# Tuning a minibinder against ribosomal protein uS8

The target is small ribosomal subunit protein uS8, and the binder is a helical protein of 63 residues.

Target sequence: MTDSISQLISCLKNGCLAGKKEVVLPYSRMKEGILRILQKENYLEKVEIKGEKAKKVLVCSLKEKKDGKGIQQIKIVSKPGLRVYQKACGGKKVLGGLGLKIISTPKGLLTDKEAAKANVGGEIVLEVY

Starting binder: SPYEEAYYELLYYFLQGEKAAIEGVIKIYREGLLTDKMIQQLKNYVDAEEIERILKKAKELAQ

This is the structural model for those sequences.
């Protein structure tokens, strides 16, 4: 899990730093879930699945670095040997004043705001701003 | 399009490593779907020198 996510984060960081318009990754459900959240939260322009069956790729369109749009920083939180969990925060405001966390919960991958609304906790996978 | 599908399959092989890429090139070539356009598209994601080396090896092995 974390090795695959580390590769995803490196690919996004390198693509953004190099000013690339698109990056491509081998498909996995976990990567797709993370990328779909990033797209929904306006860190990415578009996420597409291309190819067939077991030989699919994720094509991720990056936002231009104009007016501070897109990914400014992204880091893995839970690592082998140091797992980081977040409990359900009933009634409290969403944590993280800048950006968001992606949390792996029993209800799937959620943002910290979504996890709080659903009153579930989980493993903090990554942070982005 | 069978050509678009072949392109993304080939790209998938290149993302797996050199051995997989060589096998993928041979497969797509034998299916009659390998085009110059496809090779140019690969250069958006794969180093041109790596592509040329892999194409050379695939041609040698396909004979």
């Amino acid at each position: 899990m974390t090795d695959s996510i580390s590769q995803l984060i490196s690919c996004l960081k390198n693509g953004c730093l190099a000013g690339k318009k698109e990056v491509v990754l081998p498909y996995s459900r976990m990567k797709e879930g993370i990328l779909r959240i990033l797209q929904k939260e306006n860190y990415l322009e578009k996420v597409e699945i291309k190819g067939e069956k077991a030989k699919k790729v994720l094509v991720c369109s990056l936002k231009e670095k104009k007016d501070g749009k897109g990914i400014q920083q992204i880091k893995i939180v839970s690592k082998p040997g140091l797992r980081v969990y977040q409990k359900a925060c009933g009634g409290k405001k969403v944590l993280g004043g800048l950006g968001l966390k992606i949390i792996s919960t029993p209800k799937g991958l959620l943002t910290d705001k979504e996890a709080a609304k659903a009153n579930v906790g989980g493993e903090i996978v990554l942070e982005v701003y | 399009s069978p050509y678009e599908e072949a392109y993304y399959e080939l790209l998938y092989y290149f993302l797996q490593g050199e051995k997989a890429a060589i096998e993928g090139v041979i497969k797509i070539y034998r299916e009659g779907l390998l085009t110059d356009k496809m090779i140019q598209q690969l250069k958006n994601y794969v180093d041109a020198e790596e592509i040329e080396r892999i194409l050379k090896k695939a041609k040698e092995l396909a004979q």

The site on the target combines strand residues (E22 to P26, K50, V57 and V59) with a loop running from G51 to K56. It offers nonpolar valines alongside charged lysines and glutamates. The binder meets it mainly with helix 1, joined by Y45 from helix 3.

All structures and effects here come from comparing computed predictions, and none is measured. Each variant is built on the baseline, the best design so far, and judged against it.

## 1. E5N, Y12Q, Y13W and L15W

Binder E5 sits near the like-charged target E52. Y12 hydrogen-bonds to the target's A54 backbone and rests on K55 and V57, Y13 packs against and hydrogen-bonds to K55, and L15 covers V24, L25 and P26.

The predicted verdict on these replacements is reduced binding. The model cannot place the variant reliably, and no single replacement can be blamed.

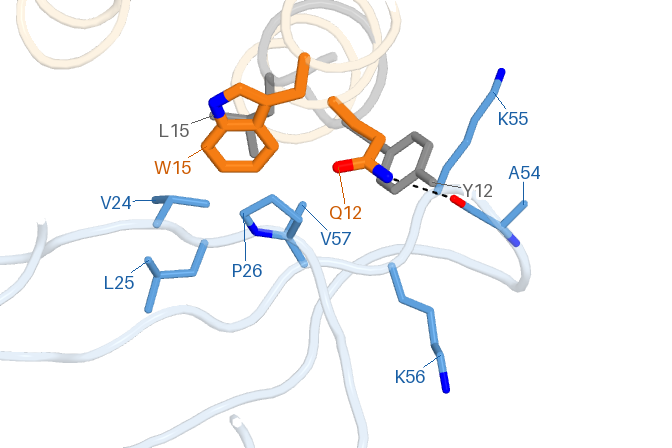
Y12Q and L15W near target V24 to P26 and A54 to V57, with old side chains gray, new ones orange and target residues blue. Dashes in these pictures mark polar contacts in a single prediction; some don't hold up in repeat predictions, and the text doesn't count them.

## 2. Y12E and Y45E

Binder Y12 lies on target K55 and V57, while Y45 touches V24 and hydrogen-bonds to E22.

With both replacements applied, binding is expected to be reduced, and the binder's position becomes uncertain. Glutamate probably covers valines poorly, and at position 45 it could repel target E22.

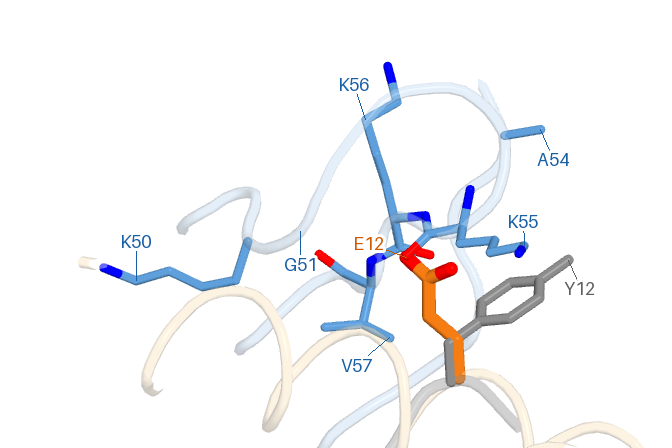
Y12E, overlaid on the earlier design's pose, near target K50 and A54 to V57.

## 3. Y8H

Binder Y8, in helix 1, packs against target K50.

The model says Y8H weakens the interface, and it finds no dependable binding mode. A smaller, more polar ring may offer too little surface to the lysine's hydrocarbon stem.

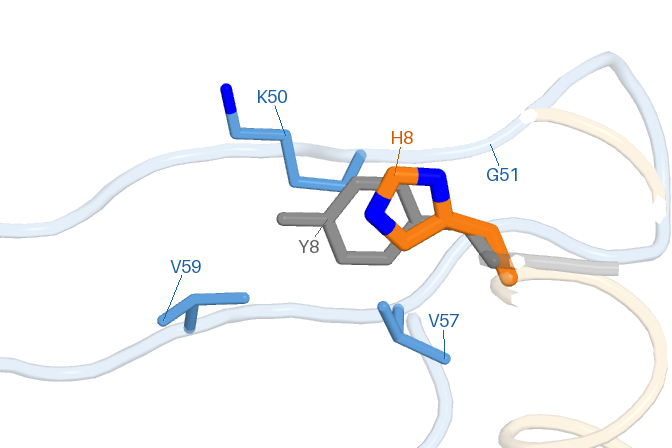
Y8H near target K50, G51, V57 and V59.

## 4. Y12W

Binder Y12 reaches the target's A54 backbone, K55 and V57.

The predicted outcome of Y12W for engagement of the target is an improvement. Tryptophan keeps K55 and V57 and adds K56, though the hydrogen bond to A54 is absent in this model. Its broader ring probably covers the loop better. Y12W enters the baseline.

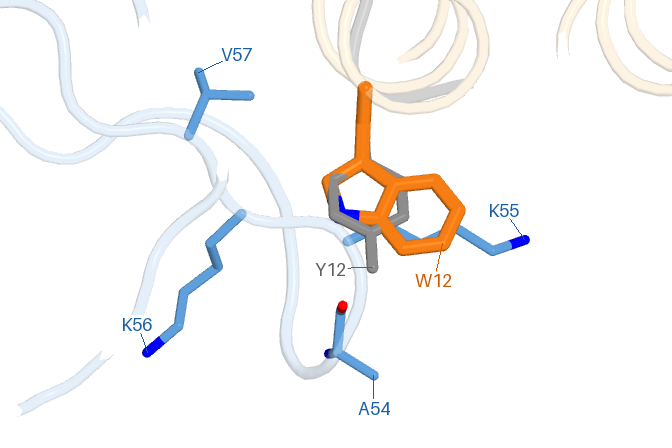
Y12W beside target A54, K55, K56 and V57.

## 5. E5K and L11V

Binder E5 faces the negative charge of target E52, and L11 rests on target V24.

After these replacements, the binder is predicted to bind more tightly. K5 packs against E52 and forms a salt bridge with it, while V11 still touches V24. Binder E4 gains a salt bridge to K50 and Y45 reaches V23, whereas W12 stops packing on K56 and Y13 on K55. Turning repulsion into attraction is a plausible cause, although V11 may contribute. Both replacements are kept.

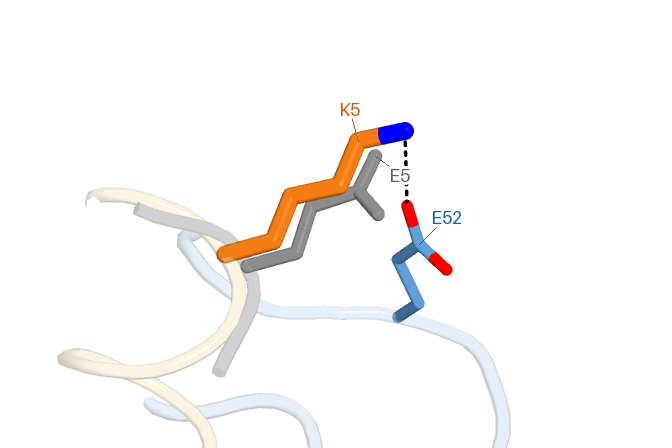
E5K beside target E52.

## 6. Y8E and L15Y

Binder Y8 leans on target K50, and L15 now touches V57 as well as V24 to P26.

The predicted effect on binding is a large reduction, with no trustworthy pose. Glutamate could pair with K50 but gives up the ring's packing surface, and tyrosine may crowd the leucine's niche. Either could be responsible.

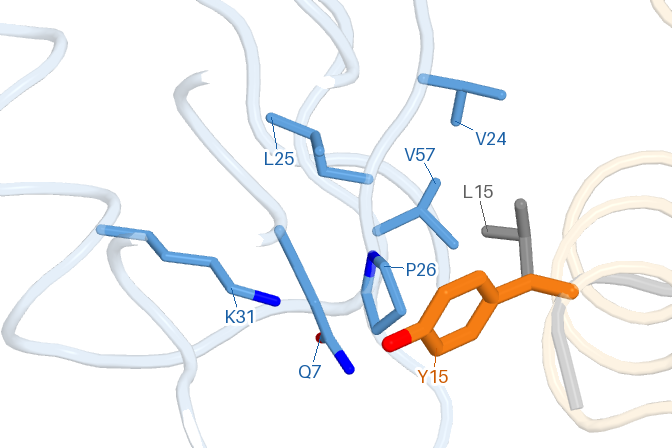
L15Y, overlaid on the earlier design's pose, near target Q7, V24 to P26, K31 and V57.

## 7. K5A and W12Y

Binder K5 pairs with target E52. W12 packs on K55 and V57 and, in this baseline, hydrogen-bonds to the A54 backbone.

The computed verdict is reduced binding. A5 makes no lasting contact, while Y12 reproduces the tryptophan's contacts and Y13 settles back onto K55. The missing salt bridge and the smaller ring may both matter.

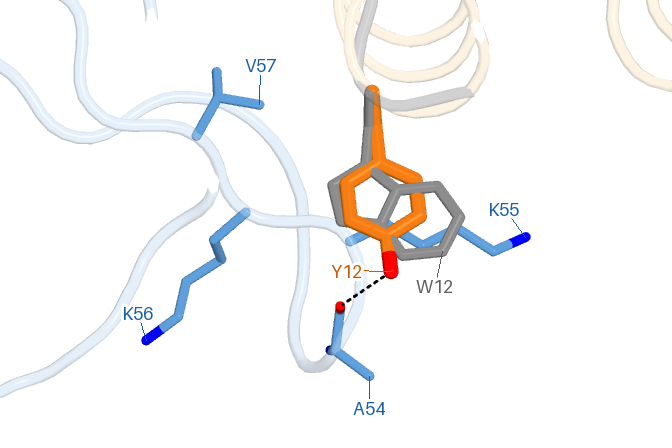
W12Y beside target A54 to V57.

## 8. Y8W and E60A

Binder Y8 touches target K50, while E60, in helix 4, has no persistent target contact.

With these replacements applied, predicted binding is enhanced. W8 spans K50, V57 and V59, and A60 stays out of contact. The E4 salt bridge and the Y45 contact with V23 disappear. Covering the valines is the likeliest source of the gain, though Y8W is not tested alone. Both replacements join the baseline.

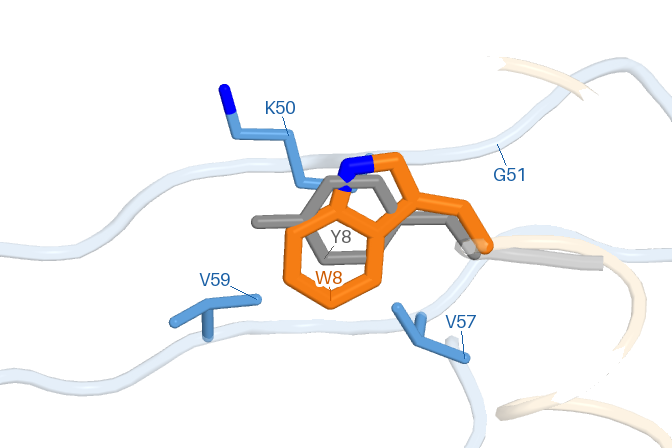
Y8W beside target K50, G51, V57 and V59.

## 9. W8Y, E9Q, L15F and Y45L

Binder W8 covers target K50, V57 and V59, and E9 forms a salt bridge with K55. L15 sits on V24 to P26 and V57, and Y45 on E22 and V24.

The model says this combination greatly weakens the interface. Y8 and F15 keep the same partners, but Q9 lets go of K55, and L45 retains only V24. The lost salt bridge and hydrogen bond may contribute, despite new contacts from binder E4 to K50 and W12 to K56.

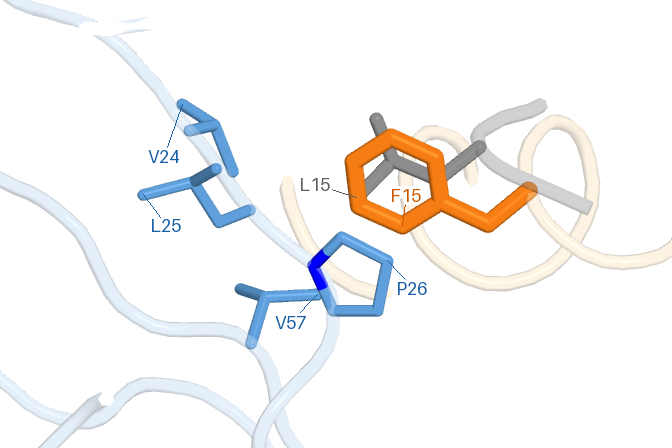
L15F beside target V24, L25, P26 and V57.

## 10. Q40K

Binder Q40, in helix 3, makes no regular contact with the target.

The predicted outcome for engagement is essentially no change. The lysine makes no contact either, which probably explains why. The baseline keeps Q40.

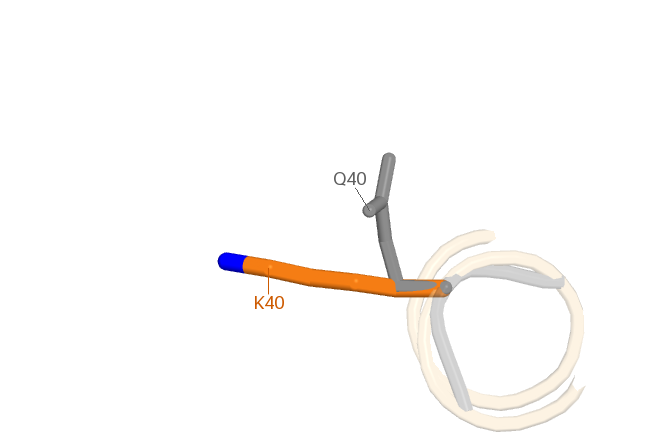
Q40K, with no target residue near enough to draw.

## 11. E9Q, Y13W, L15M and Q16V

Binder E9 and Y13 both hold target K55, L15 occupies its nonpolar patch, and Q16 grazes P26.

After these replacements, the binder is expected to bind far more loosely, and the model settles on no convincing arrangement. Removing both polar partners of K55 could be costly, but the changes at 15 and 16 cannot be excluded.

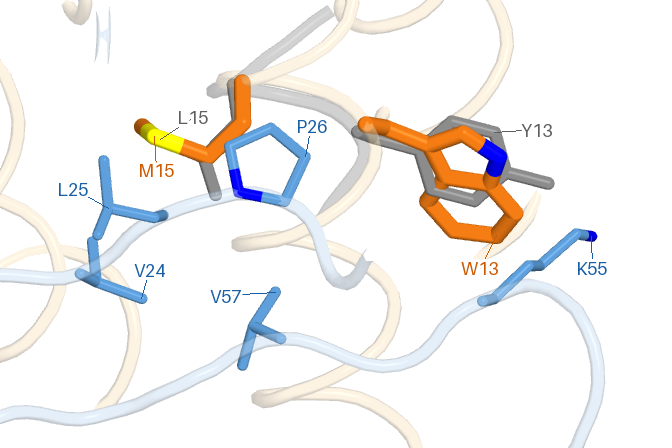
L15M and Y13W near target V24 to P26, K55 and V57.

## 12. K5A, W8Y, W12Y and G17N

Binder K5 pairs with target E52, W8 covers K50, V57 and V59, and W12 lies on K55 and V57. G17 is a loop residue out of contact.

The computed effect on binding is a large reduction. A5 loses E52, Y8 retreats to K50 alone, Y12 keeps its partners, and N17 makes no contact. Renewed contacts from E4 to K50 and Y13 to K55 apparently cannot offset the smaller rings and lost charge pair.

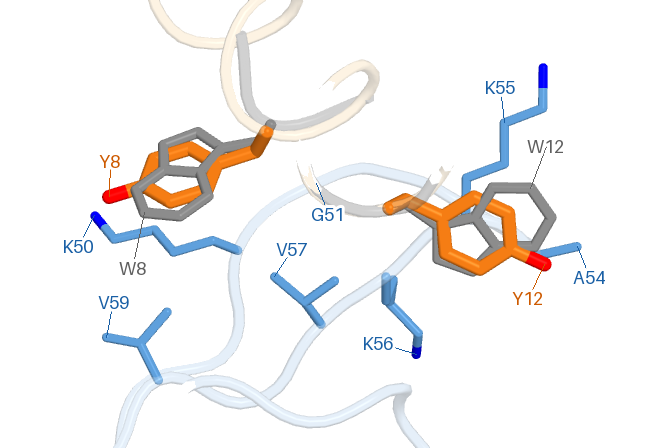
W12Y and W8Y near target K50, A54 to V57 and V59.

## 13. K5N and Y45L

Binder K5 forms its salt bridge with target E52, and Y45 hydrogen-bonds to E22 while touching V24.

The predicted verdict is reduced binding. N5 only brushes E52, L45 keeps V24 without the hydrogen bond, and binder V11 slips off V24. Both target glutamates lose a polar partner, which likely accounts for the drop.

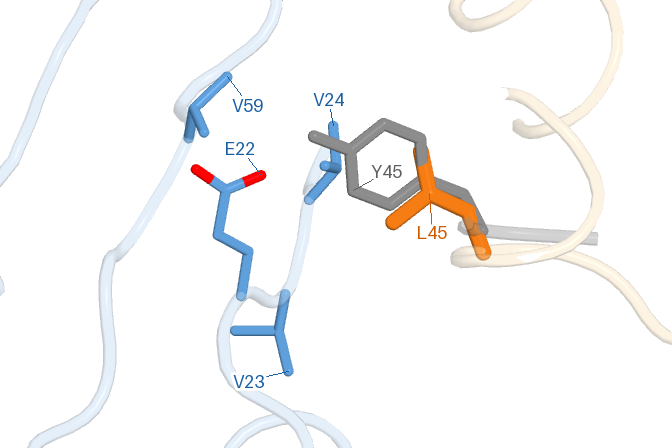
Y45L near target E22, V23, V24 and V59.

## 14. K19R, Q40K, Q41R and V46F

Binder K19 is in helix 2, Q40 and Q41 are in helix 3, and V46 is in a loop. None consistently touches the target.

With these replacements applied, modelled binding is enhanced. The new side chains also stay out of contact, so the interface contacts do not explain the gain. Q40K alone is about neutral in variant 10, which suggests that the others, or the combination, matter. All four are carried forward.

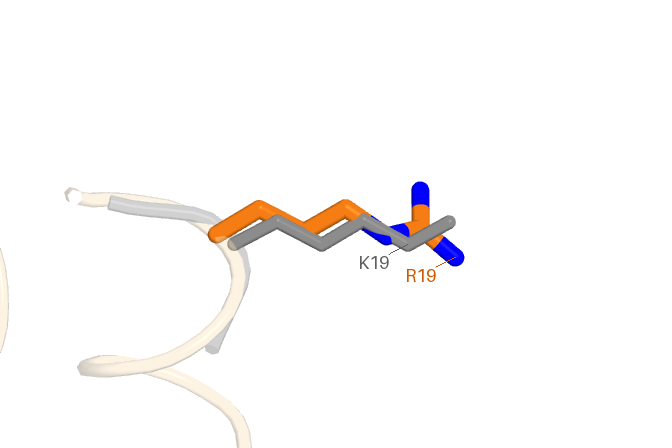
K19R, with no target residue close enough to show.

## 15. L15W

Binder L15 nestles against target V24, L25, P26 and V57.

The model says L15W weakens the interface. Tryptophan keeps V24 to P26, reaches target Q7 and hydrogen-bonds to the V24 backbone, while binder Y13 regains its packing on K55. However, W15 leaves V57. Leucine's shape probably fits better here, and added contacts need not mean a better fit.

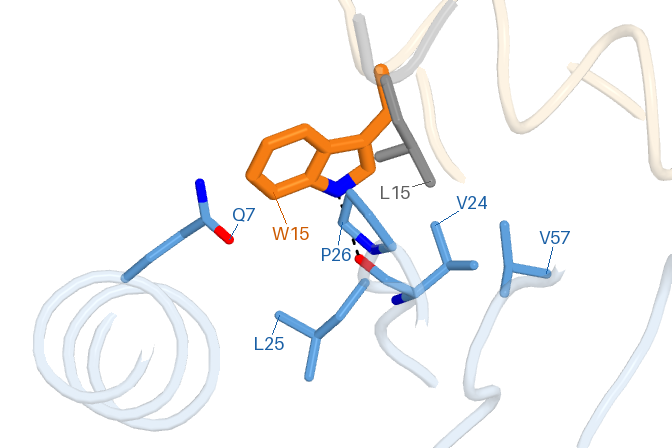
L15W beside target Q7, V24 to P26 and V57.

## 16. K5T and Y45V

Binder K5 pairs with target E52, and Y45 packs on E22 and V24 while hydrogen-bonding to E22.

The predicted outcome for engagement is a large loss, with the binder's placement left in doubt. As in variant 13, both glutamates lose their partners, and these short, branched side chains probably reach even less of the target.

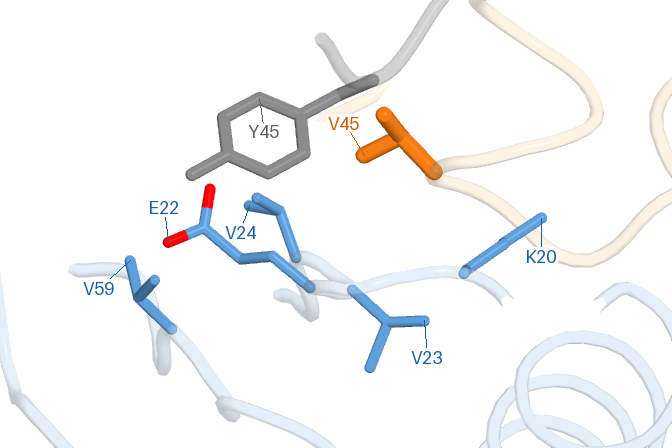
Y45V near target K20, E22 to V24 and V59.

## 17. W12D and Y13W

Binder W12 contacts target A54, K55 and V57, and Y13 hydrogen-bonds to K55.

After these replacements, the binder is predicted to bind much more loosely, and no credible pose emerges. Aspartate might attract K55 but cannot supply a ring's surface, and W13 lacks the tyrosine hydroxyl. Their effects cannot be separated.

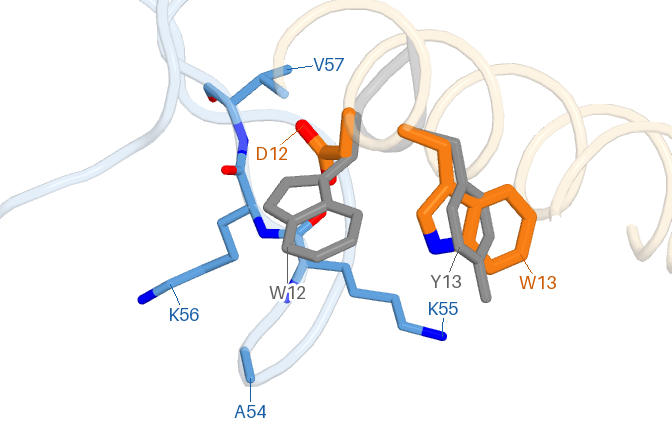
W12D and Y13W, overlaid on the earlier design's pose, near target A54 to V57.

## 18. W8Y, V11L, W12Y and L15F

Binder W8 and W12 flank target V57, while V11 and L15 both touch V24.

The computed effect on binding is a large reduction, and the docking becomes unreliable. Each replacement is chemically conservative, but shrinking both rings while enlarging their neighbors probably spoils the fit of the helix face.

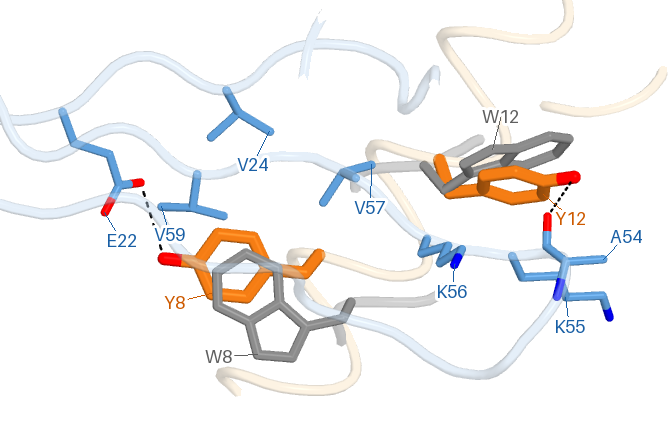
W8Y and W12Y near target E22, V24, A54 to V57 and V59.

## The resulting design

The best design overall is variant 14, which carries E5K, Y8W, L11V, Y12W, K19R, Q40K, Q41R, V46F and E60A. It is predicted to bind far better than the start, with a confidently modelled interface.

Final binder: SPYEKAYWELVWYFLQGERAAIEGVIKIYREGLLTDKMIKRLKNYFDAEEIERILKKAKALAQ

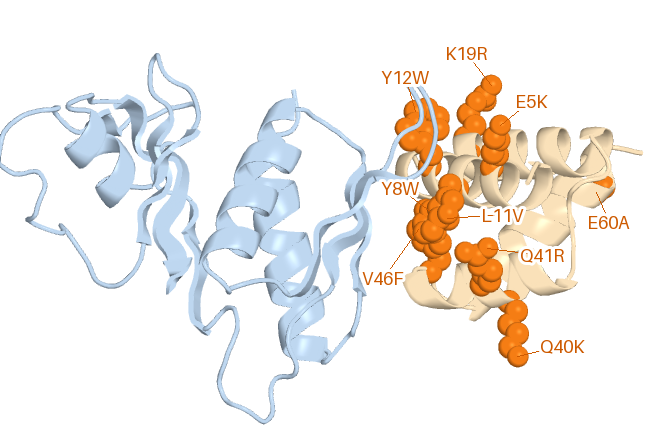
The final complex, with the target pale blue, the binder pale orange and side chains that differ from the start as orange spheres.

## What this target wants

The predictions favor a broad nonpolar face on binder helix 1. Tryptophan suits position 8, over target K50, V57 and V59, and position 12, over K55 and V57. Leucine fits position 15, against V24 to P26 and V57, and valine serves at position 11, against V24.

Around that face, they favor complementary polar partners: binder K5 for target E52, E9 and Y13 for K55, and Y45 for E22. Support for these comes from combined replacements, so each one's share is uncertain.

The predictions argue against small or acidic side chains at 8 and 12, bulky rings at 15, and stripping away the salt bridges or the hydroxyl of Y45. Positions away from the interface can also shift predicted binding, for reasons the contacts do not reveal.